# A Nanobody on a Helix and Strand of a DUF1697 Protein

## The target and its site

The target is a DUF1697 domain-containing protein from the archaeon Methanobacterium; the sequence used may be only one domain of it. DUF stands for "domain of unknown function". The binder is a nanobody, a single antibody domain that meets its target mainly through loops called CDRs. Both chains are numbered sequentially from their first residue, so the binder's numbers do not follow an antibody numbering scheme.

Target sequence: MTTYISMVRGINVGSKRIKMADLRDIYTFLGFKPVKTYIQSGNVIFKSNIDDPDELGQRIAQKIFETYNYHVEIVIRTMEELKTVVQSCPFGNKEVEYLHVTFLSAIPGGDRVRSIDMENINGIKSTEEFKLLSKEIYLYLPEGYGRTKLNNNFFEKKLGLNATTRNWKTVNKLLEIAESL

Starting binder sequence: QVQLVESGGGLVQAGGSLRLSCAASGRTLSKYSIGWFRQAPGKEREIVGAINSSGVITYYADSVRGRVTISRDYAQNTVYLQMNSLKPEDTAVYYCAASSGPDAFERLLNGEADYWGQGTQVTVSS

In silico complex, binder last:
Amino acid sequence: MTTYISMVRGINVGSKRIKMADLRDIYTFLGFKPVKTYIQSGNVIFKSNIDDPDELGQRIAQKIFETYNYHVEIVIRTMEELKTVVQSCPFGNKEVEYLHVTFLSAIPGGDRVRSIDMENINGIKSTEEFKLLSKEIYLYLPEGYGRTKLNNNFFEKKLGLNATTRNWKTVNKLLEIAESL
Amino acid sequence: QVQLVESGGGLVQAGGSLRLSCAASGRTLSKYSIGWFRQAPGKEREIVGAINSSGVITYYADSVRGRVTISRDYAQNTVYLQMNSLKPEDTAVYYCAASSGPDAFERLLNGEADYWGQGTQVTVSS
Repeated sequence: MTTYISMVRGINVGSKRIKMADLRDIYTFLGFKPVKTYIQSGNVIFKSNIDDPDELGQRIAQKIFETYNYHVEIVIRTMEELKTVVQSCPFGNKEVEYLHVTFLSAIPGGDRVRSIDMENINGIKSTEEFKLLSKEIYLYLPEGYGRTKLNNNFFEKKLGLNATTRNWKTVNKLLEIAESL
Repeated sequence: QVQLVESGGGLVQAGGSLRLSCAASGRTLSKYSIGWFRQAPGKEREIVGAINSSGVITYYADSVRGRVTISRDYAQNTVYLQMNSLKPEDTAVYYCAASSGPDAFERLLNGEADYWGQGTQVTVSS
């Protein structure tokens, strides 16, 4: 069995309301157990014998649609991928309270990556930094996430991919839960 | 602490329908996931289906899928099993079971529960 972390985008922050207990029961229905959630933002940690993250995401999204009539995007990582994300953070000497990670649905194309590097020069506050590594964007935001232009919409428009962001505390807690599952 | 009482069993002809009820005394069922199980003579008890505490998620075993529906009435503190297109192989004692807590629905799907009813007999004649 592989341990996965799924991030269901856009629930409990607007009109798409799902109780965490019911969300866990959806994963149980699909045979994805044991299962745990963390906070209200669609973080679900589970085990499965299915080795295809796209199949996992499709099953989860379909069951959510069947249950709630919500169309949701889901980003999935293995526990080992999330461990690598934590270990590869390029901002090791920065205050952790200002760190965020944006998780992308796929590896972006090279032309799109170059476009973001140019934009980093021309439109970003001098105190903010970001680094794209593989499918993750690390953010250093000393003025906070609520004031940044470096949000999900910005990266989605530039990269043509789905994006979801978690603060560093949450990323590390998700890994901790996954390792103890 | 919770007593579960099944009712609605009886003799029915093949192709017919029955509605079983599971009522609780002592406590409201609103915090419980509820499972329906059956046991035919000489066989292991098997799940028929389950409904979680909110009523949002239902599960049905493959042997009954499309022929049964689980619903709950929070005001009457009762869970129902509607069975249609009954077959002789549906003949069994039917039990309701209740489980609470964060893993309640999963435990029911594994055949585990905190409380079990005494059972009601369903007999389907050909």

The structures here are models, and every change in binding is computed, not observed in an experiment.

The site on the target combines a helix containing D22, R24, D25, I26, T28 and F29 with a neighboring strand running from K33 to T37. T67 and Y68, on another helix, lie at the edge. The surface is therefore mixed: acidic at D22 and D25, basic at R24, K33 and K36, and greasy at I26 and F29.

In the starting model, the binder's CDR2 covers much of the helix. N52 hydrogen-bonds to the target's D22 and D25, S54 hydrogen-bonds to D22, and V56, I57 and Y59 supply packing. From CDR3, F105 packs against D25 and T28, E106 lies against T28 and K33, and N110 hydrogen-bonds to K33. This design is the first reference. Each mutant is compared with the reference of the moment, and replaces it only if its predicted binding is better.

## The helix face under CDR2 and CDR3

The first mutant carries the substitution I57H in CDR2. In the reference, I57 packs against the target's D25, I26 and F29, a mostly greasy patch with an acid at its border. Affinity for the target after I57H is predicted to be reduced, and the reference stays as it is. The mutant's model does not settle on a trustworthy placement, so no contacts can be read for H57. A likely reason is that histidine is more polar than isoleucine and suits I26 and F29 less well.

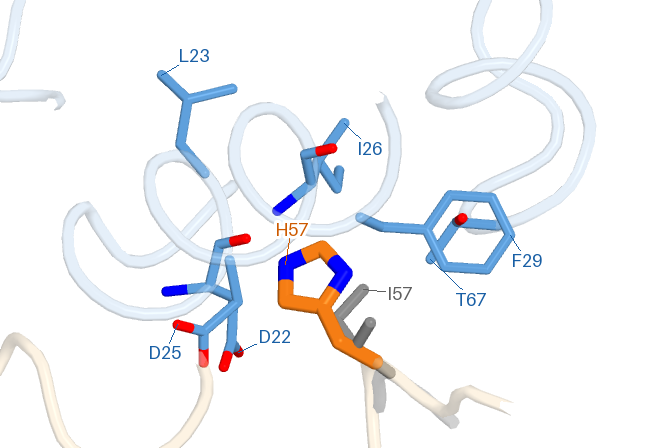
The I57H substitution laid onto the earlier design's pose, with the old side chain in gray, the new one in orange and target residues including D25, I26 and F29 in blue. Here and below, any dashes link polar atoms that lie close in one sampled model; the text goes by what most predictions agree on, which may be fewer bonds.

The next mutant moves to CDR3 with F105H. The reference's F105 packs against the target's D25 and T28. Judged against the reference, the F105H variant's modelled hold on the target is looser, and the substitution is not kept. Again the model gives no dependable position for the new side chain. Histidine keeps an aromatic ring but is more polar than phenylalanine, which may cost some of the packing.

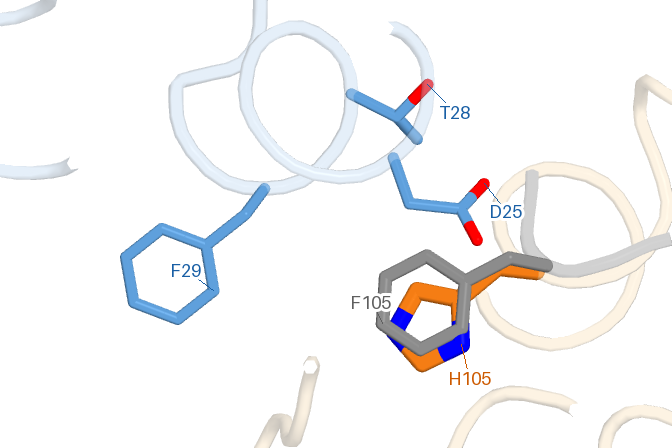
The F105H substitution laid onto the earlier design's pose, near the target's D25, T28 and F29.

V56A returns to CDR2. In the reference, V56 packs against D22 and Y68 of the target, bridging the main helix and the edge of the site. The binding outlook for V56A is likely negative, so V56 remains in the reference. The mutant's predicted complex is too uncertain to show what A56 touches. Alanine is smaller than valine, and the simplest inference is that it fills less of the space between these two target residues.

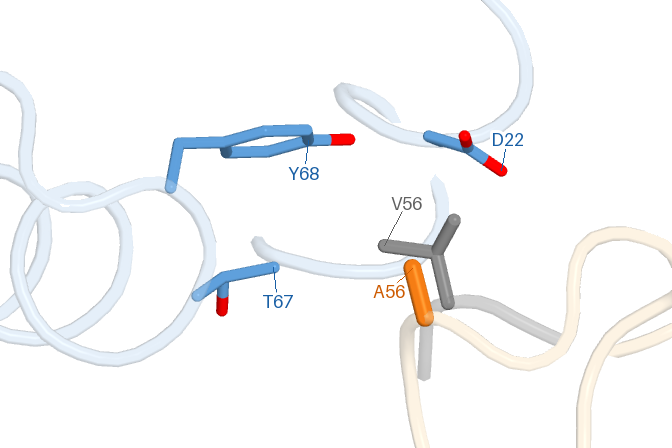
The V56A substitution, with the target's D22, T67 and Y68.

Here F105L is examined, at the position already tried with histidine. The residue replaced is the same F105, packed against the target's D25 and T28. Binding to the target is expected to be diminished by it, and the reference is unchanged. No reliable contacts emerge for L105. Leucine is greasy but has no ring, so the loss may reflect the missing flat aromatic surface. Taken with F105H, this suggests that neither a ring alone nor greasiness alone is enough here.

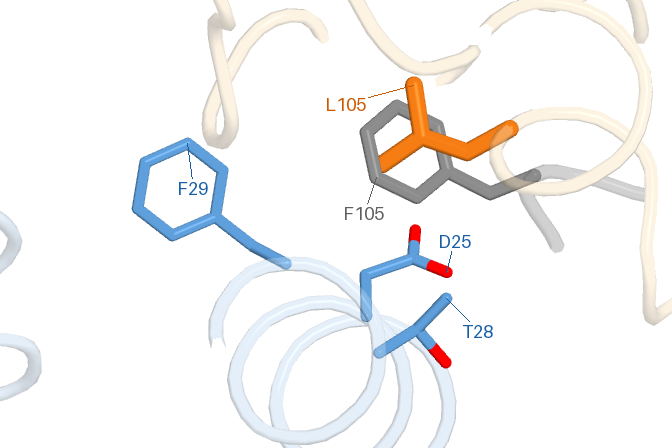
The F105L substitution, beside the target's D25, T28 and F29.

## Around the target's F29

Y59W exchanges one aromatic residue for another in CDR2. In the reference, Y59 packs against the target's F29. Affinity for the target after Y59W is predicted to be improved, and W59 is carried forward into the new reference. The contact partner does not change: W59 also packs against F29. Tryptophan has a larger aromatic surface than tyrosine, which plausibly gives F29 a broader partner.

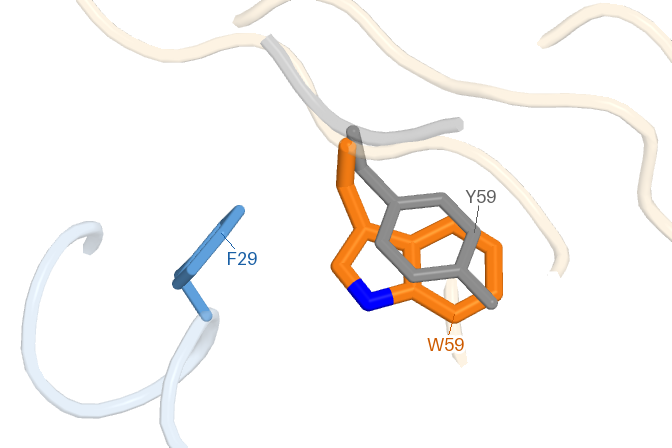
The Y59W substitution, facing the target's F29.

W59I tests the same position from the new reference, in which W59 packs against the target's F29. Judged against that reference, the W59I variant's predicted hold on the target is far looser, and W59 stays. The model no longer places the binder with any confidence, so I59 has no contacts to report. Isoleucine is greasy but neither aromatic nor as large as tryptophan. The likely inference is that F29 is best met by a broad ring.

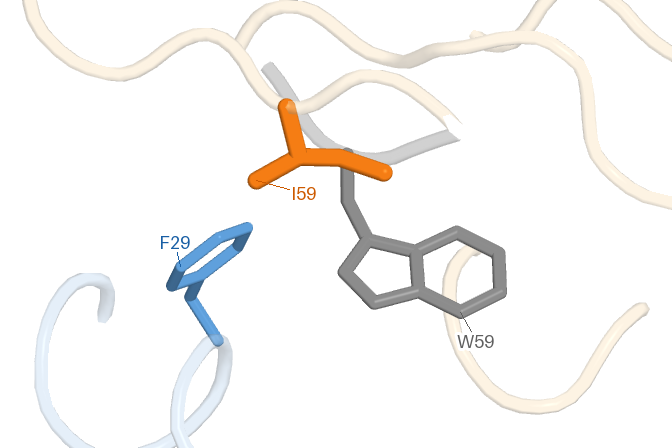
The W59I substitution, facing the target's F29.

F105W asks whether a larger ring also suits CDR3. The reference's F105 packs against the target's D25 and T28, as before. The binding outlook for F105W is likely strongly negative, and F105 is retained. Once more, the computed placement is too doubtful to interpret. Tryptophan is both aromatic and largely greasy, so bulk is the plausible problem: the space that holds phenylalanine may not admit the larger side chain.

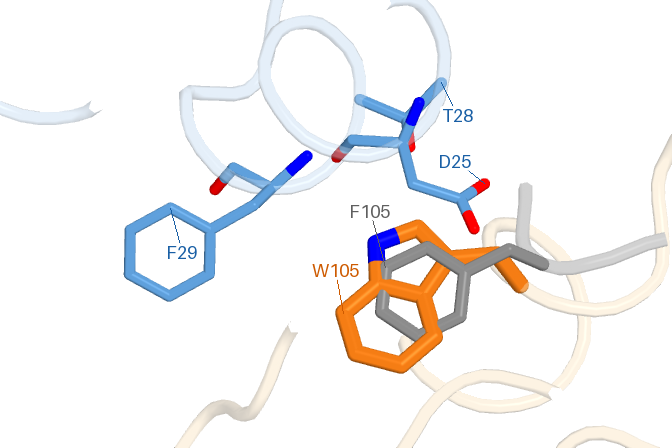
The F105W substitution, near the target's D25, T28 and F29.

## The acidic residues D22 and D25

Here N52R is examined. In the reference, the binder's N52 hydrogen-bonds to the target's D22 and D25 and also packs against D25. Binding to the target is predicted to be greatly diminished by the substitution, which is not kept. No firm placement is found for R52. Arginine's positive charge might seem a natural match for two acids, so opposite charge is evidently not sufficient in the model. Arginine is much larger than asparagine, and may not fit where the smaller side chain sits.

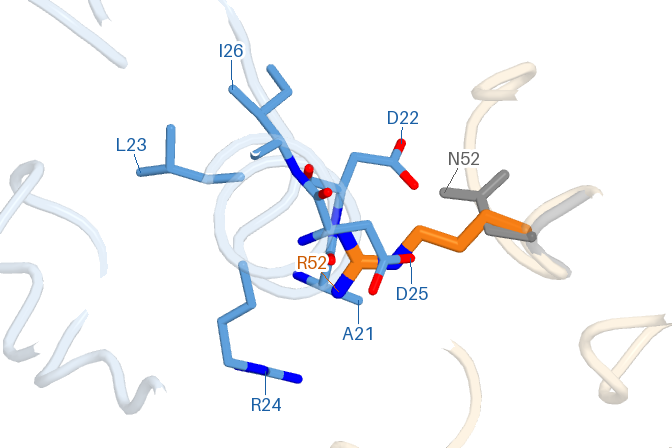
The N52R substitution laid onto the earlier design's pose, with surrounding target residues including D22, R24 and D25.

I57K brings a positive charge to another position close to an acid. The reference's I57 packs against the target's D25, I26 and F29. Affinity for the target after I57K is predicted to be much reduced, and I57 stays. The modelled complex is not settled enough to show where K57 goes. Lysine could in principle attract D25, but it is a poor match for the greasy I26 and F29, and that mismatch is the likelier explanation.

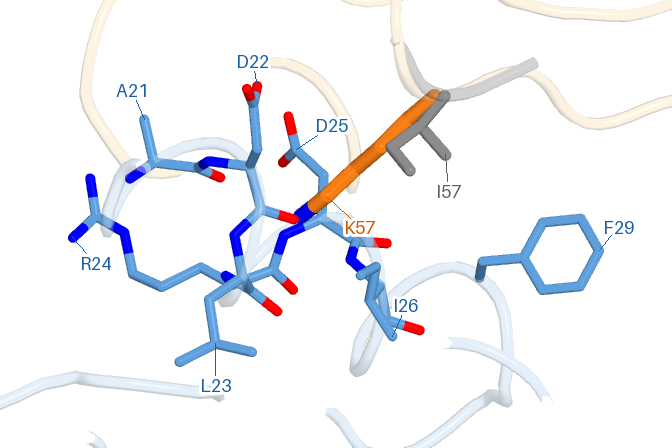
The I57K substitution laid onto the earlier design's pose, among target residues including D22, D25, I26 and F29.

I57S puts a small, uncharged polar residue at the same position, again in place of an isoleucine that packs against D25, I26 and F29. Judged against the reference, the I57S variant's computed hold on the target is far looser, and the substitution is dropped. S57 has no reliably predicted contacts. Serine offers little greasy surface. Histidine, lysine and serine differ in size and charge but are all more polar than isoleucine, which makes polarity the common thread.

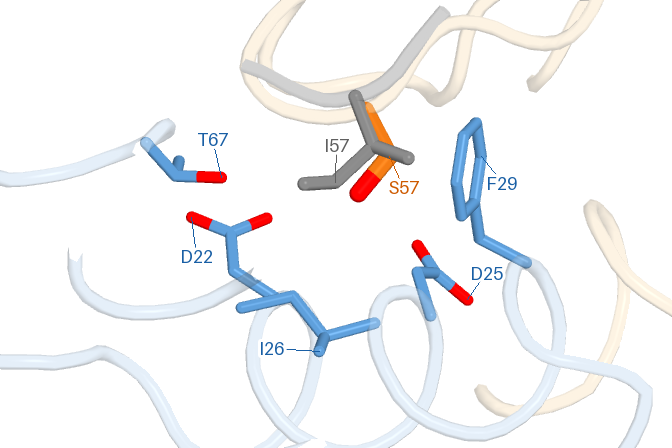
The I57S substitution laid onto the earlier design's pose, near target residues including D22, D25, I26 and F29.

## CDR3 along the target's strand

N110S lies toward the far end of CDR3. In the reference, N110 hydrogen-bonds to the target's K33. The binding outlook for N110S is likely positive, and S110 joins W59 in the new reference. The contacts do not explain this result: the hydrogen bond to K33 is gone, and S110 makes only a slight contact with that lysine. The cause is best left open.

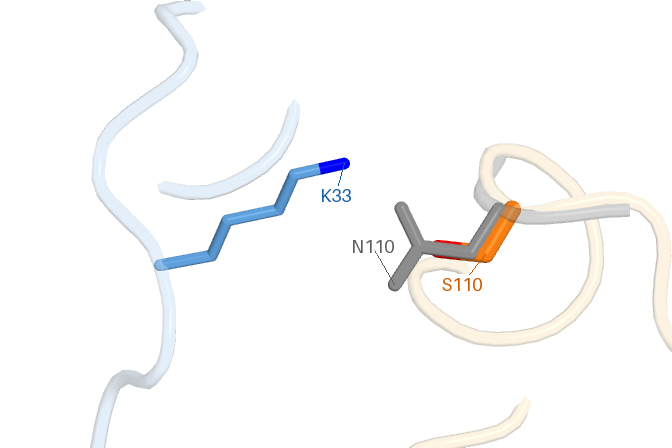
The N110S substitution, beside the target's K33.

Here P102Y is examined, near the start of CDR3. In the reference, P102 only grazes the target's R24. Binding to the target is predicted to be greatly enhanced by the substitution, and Y102 enters the reference alongside W59 and S110. The new side chain packs against R24 and K36 and hydrogen-bonds to the backbone of T37. Elsewhere in CDR3, L109 now packs against the target's T28. Tyrosine combines a broad ring with a polar hydroxyl, so it can plausibly provide both packing and a hydrogen bond where proline provides little of either.

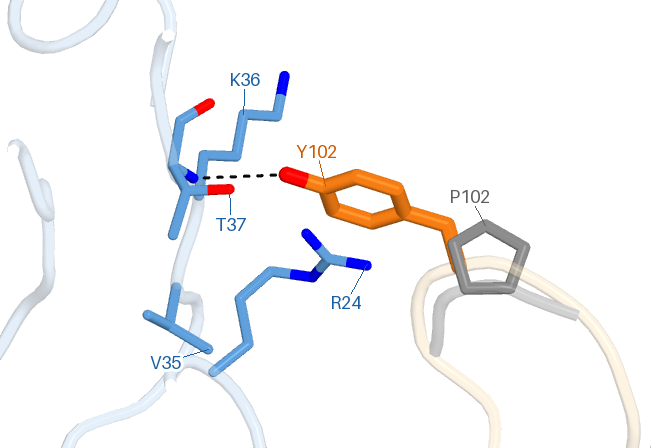
The P102Y substitution, among the target's R24, V35, K36 and T37.

## The edge of CDR2 and the body of CDR3

T58S is a small change in CDR2. In the reference, T58 has only marginal contact with the target's F29. Affinity for the target after T58S is predicted to be essentially unchanged, and the reference keeps T58. S58 has the same marginal contact with F29. Both residues are small and carry a hydroxyl, so a similar result is unsurprising at a position that contributes so little contact.

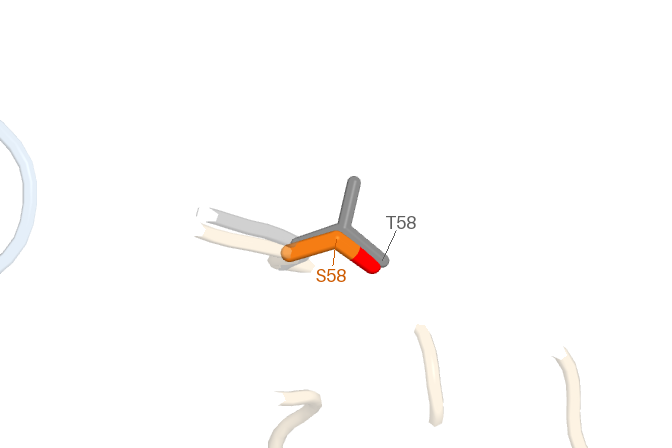
The T58S substitution, with no target residue close enough to be drawn.

L109T alters the CDR3 leucine that packs against the target's T28 in the reference. Judged against that reference, the L109T variant's predicted hold on the target is far looser, and L109 stays. The binder shifts in the model. T109 packs against F29 instead, and Y102 exchanges its contact with R24 for one with T28. In CDR2, N52 no longer packs against D25 and I57 leaves F29, while V56 gains Y68 and I57 gains D22. Threonine is smaller and more polar than leucine, and may anchor this part of the loop less well.

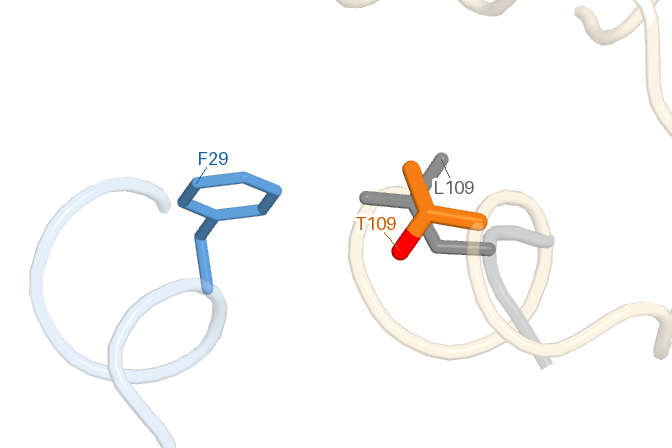
The L109T substitution, with the old binder laid onto the new pose, near the target's F29.

Y102A removes most of the side chain at position 102. In the reference, Y102 packs against the target's R24 and K36 and hydrogen-bonds to the backbone of T37. The binding outlook for Y102A is likely strongly negative, and Y102 is kept. A102 retains only a slight contact with R24. Alanine has neither the ring nor the hydroxyl, and losing both sets of contacts plausibly accounts for the drop.

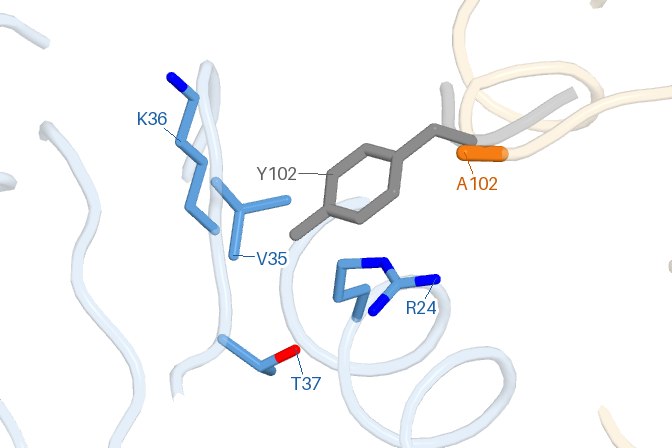
The Y102A substitution, among the target's R24, V35, K36 and T37.

Here E106I is examined. The reference's E106 packs against the target's T28, K33 and P34. Binding to the target is predicted to be greatly diminished by the substitution, so E106 remains. I106 still packs against T28 and K33 but loses P34. Isoleucine also lacks glutamate's negative charge, which probably suits the positively charged K33.

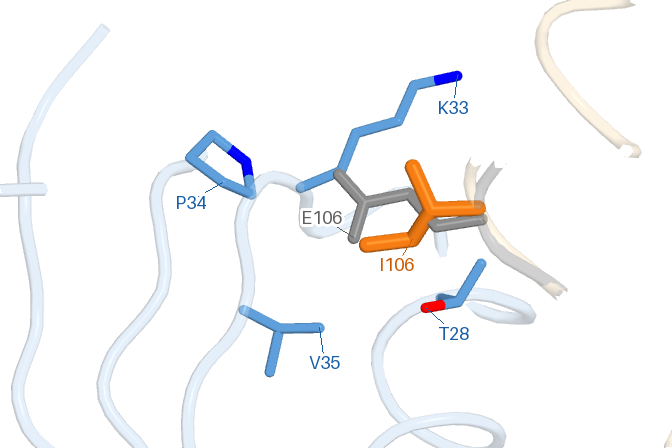
The E106I substitution, beside the target's T28, K33, P34 and V35.

## The final design and what this target wants

The best design overall is the reference carrying Y59W, N110S and P102Y. Its predicted binding is far stronger than that of the starting design, and its modelled interface is confident.

Final binder sequence: QVQLVESGGGLVQAGGSLRLSCAASGRTLSKYSIGWFRQAPGKEREIVGAINSSGVITWYADSVRGRVTISRDYAQNTVYLQMNSLKPEDTAVYYCAASSGYDAFERLLSGEADYWGQGTQVTVSS

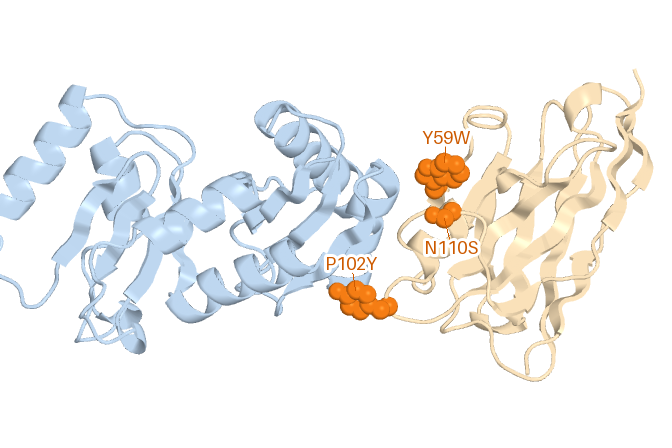
The whole final complex, with the target in pale blue, the binder in pale orange and the changed side chains W59, Y102 and S110 as orange spheres.

For the target's helix, the predictions favor a greasy residue at binder position 57, where histidine, lysine and serine all do worse than isoleucine. Position 59 favors a broad aromatic against F29, with tryptophan ahead of tyrosine and isoleucine far behind tryptophan. Position 105 favors phenylalanine specifically: histidine, leucine and tryptophan all lose ground. At 56, valine is preferred to the smaller alanine. N52 is best left to its hydrogen bonds with D22 and D25, since arginine does poorly despite its charge.

Along the strand, position 102 wants a tyrosine that reaches R24, K36 and T37; both its arrival and its removal point the same way. Glutamate at 106 suits the neighborhood of K33, and leucine at 109 is preferred to threonine, though each rests on a single comparison. Serine is favored at 110 for reasons the contacts do not reveal, while position 58 tolerates a threonine-to-serine exchange.

The predictions advise against placing polar side chains over I26 and F29, adding bulk at 105, or relying on positive charge alone to capture the target's acids.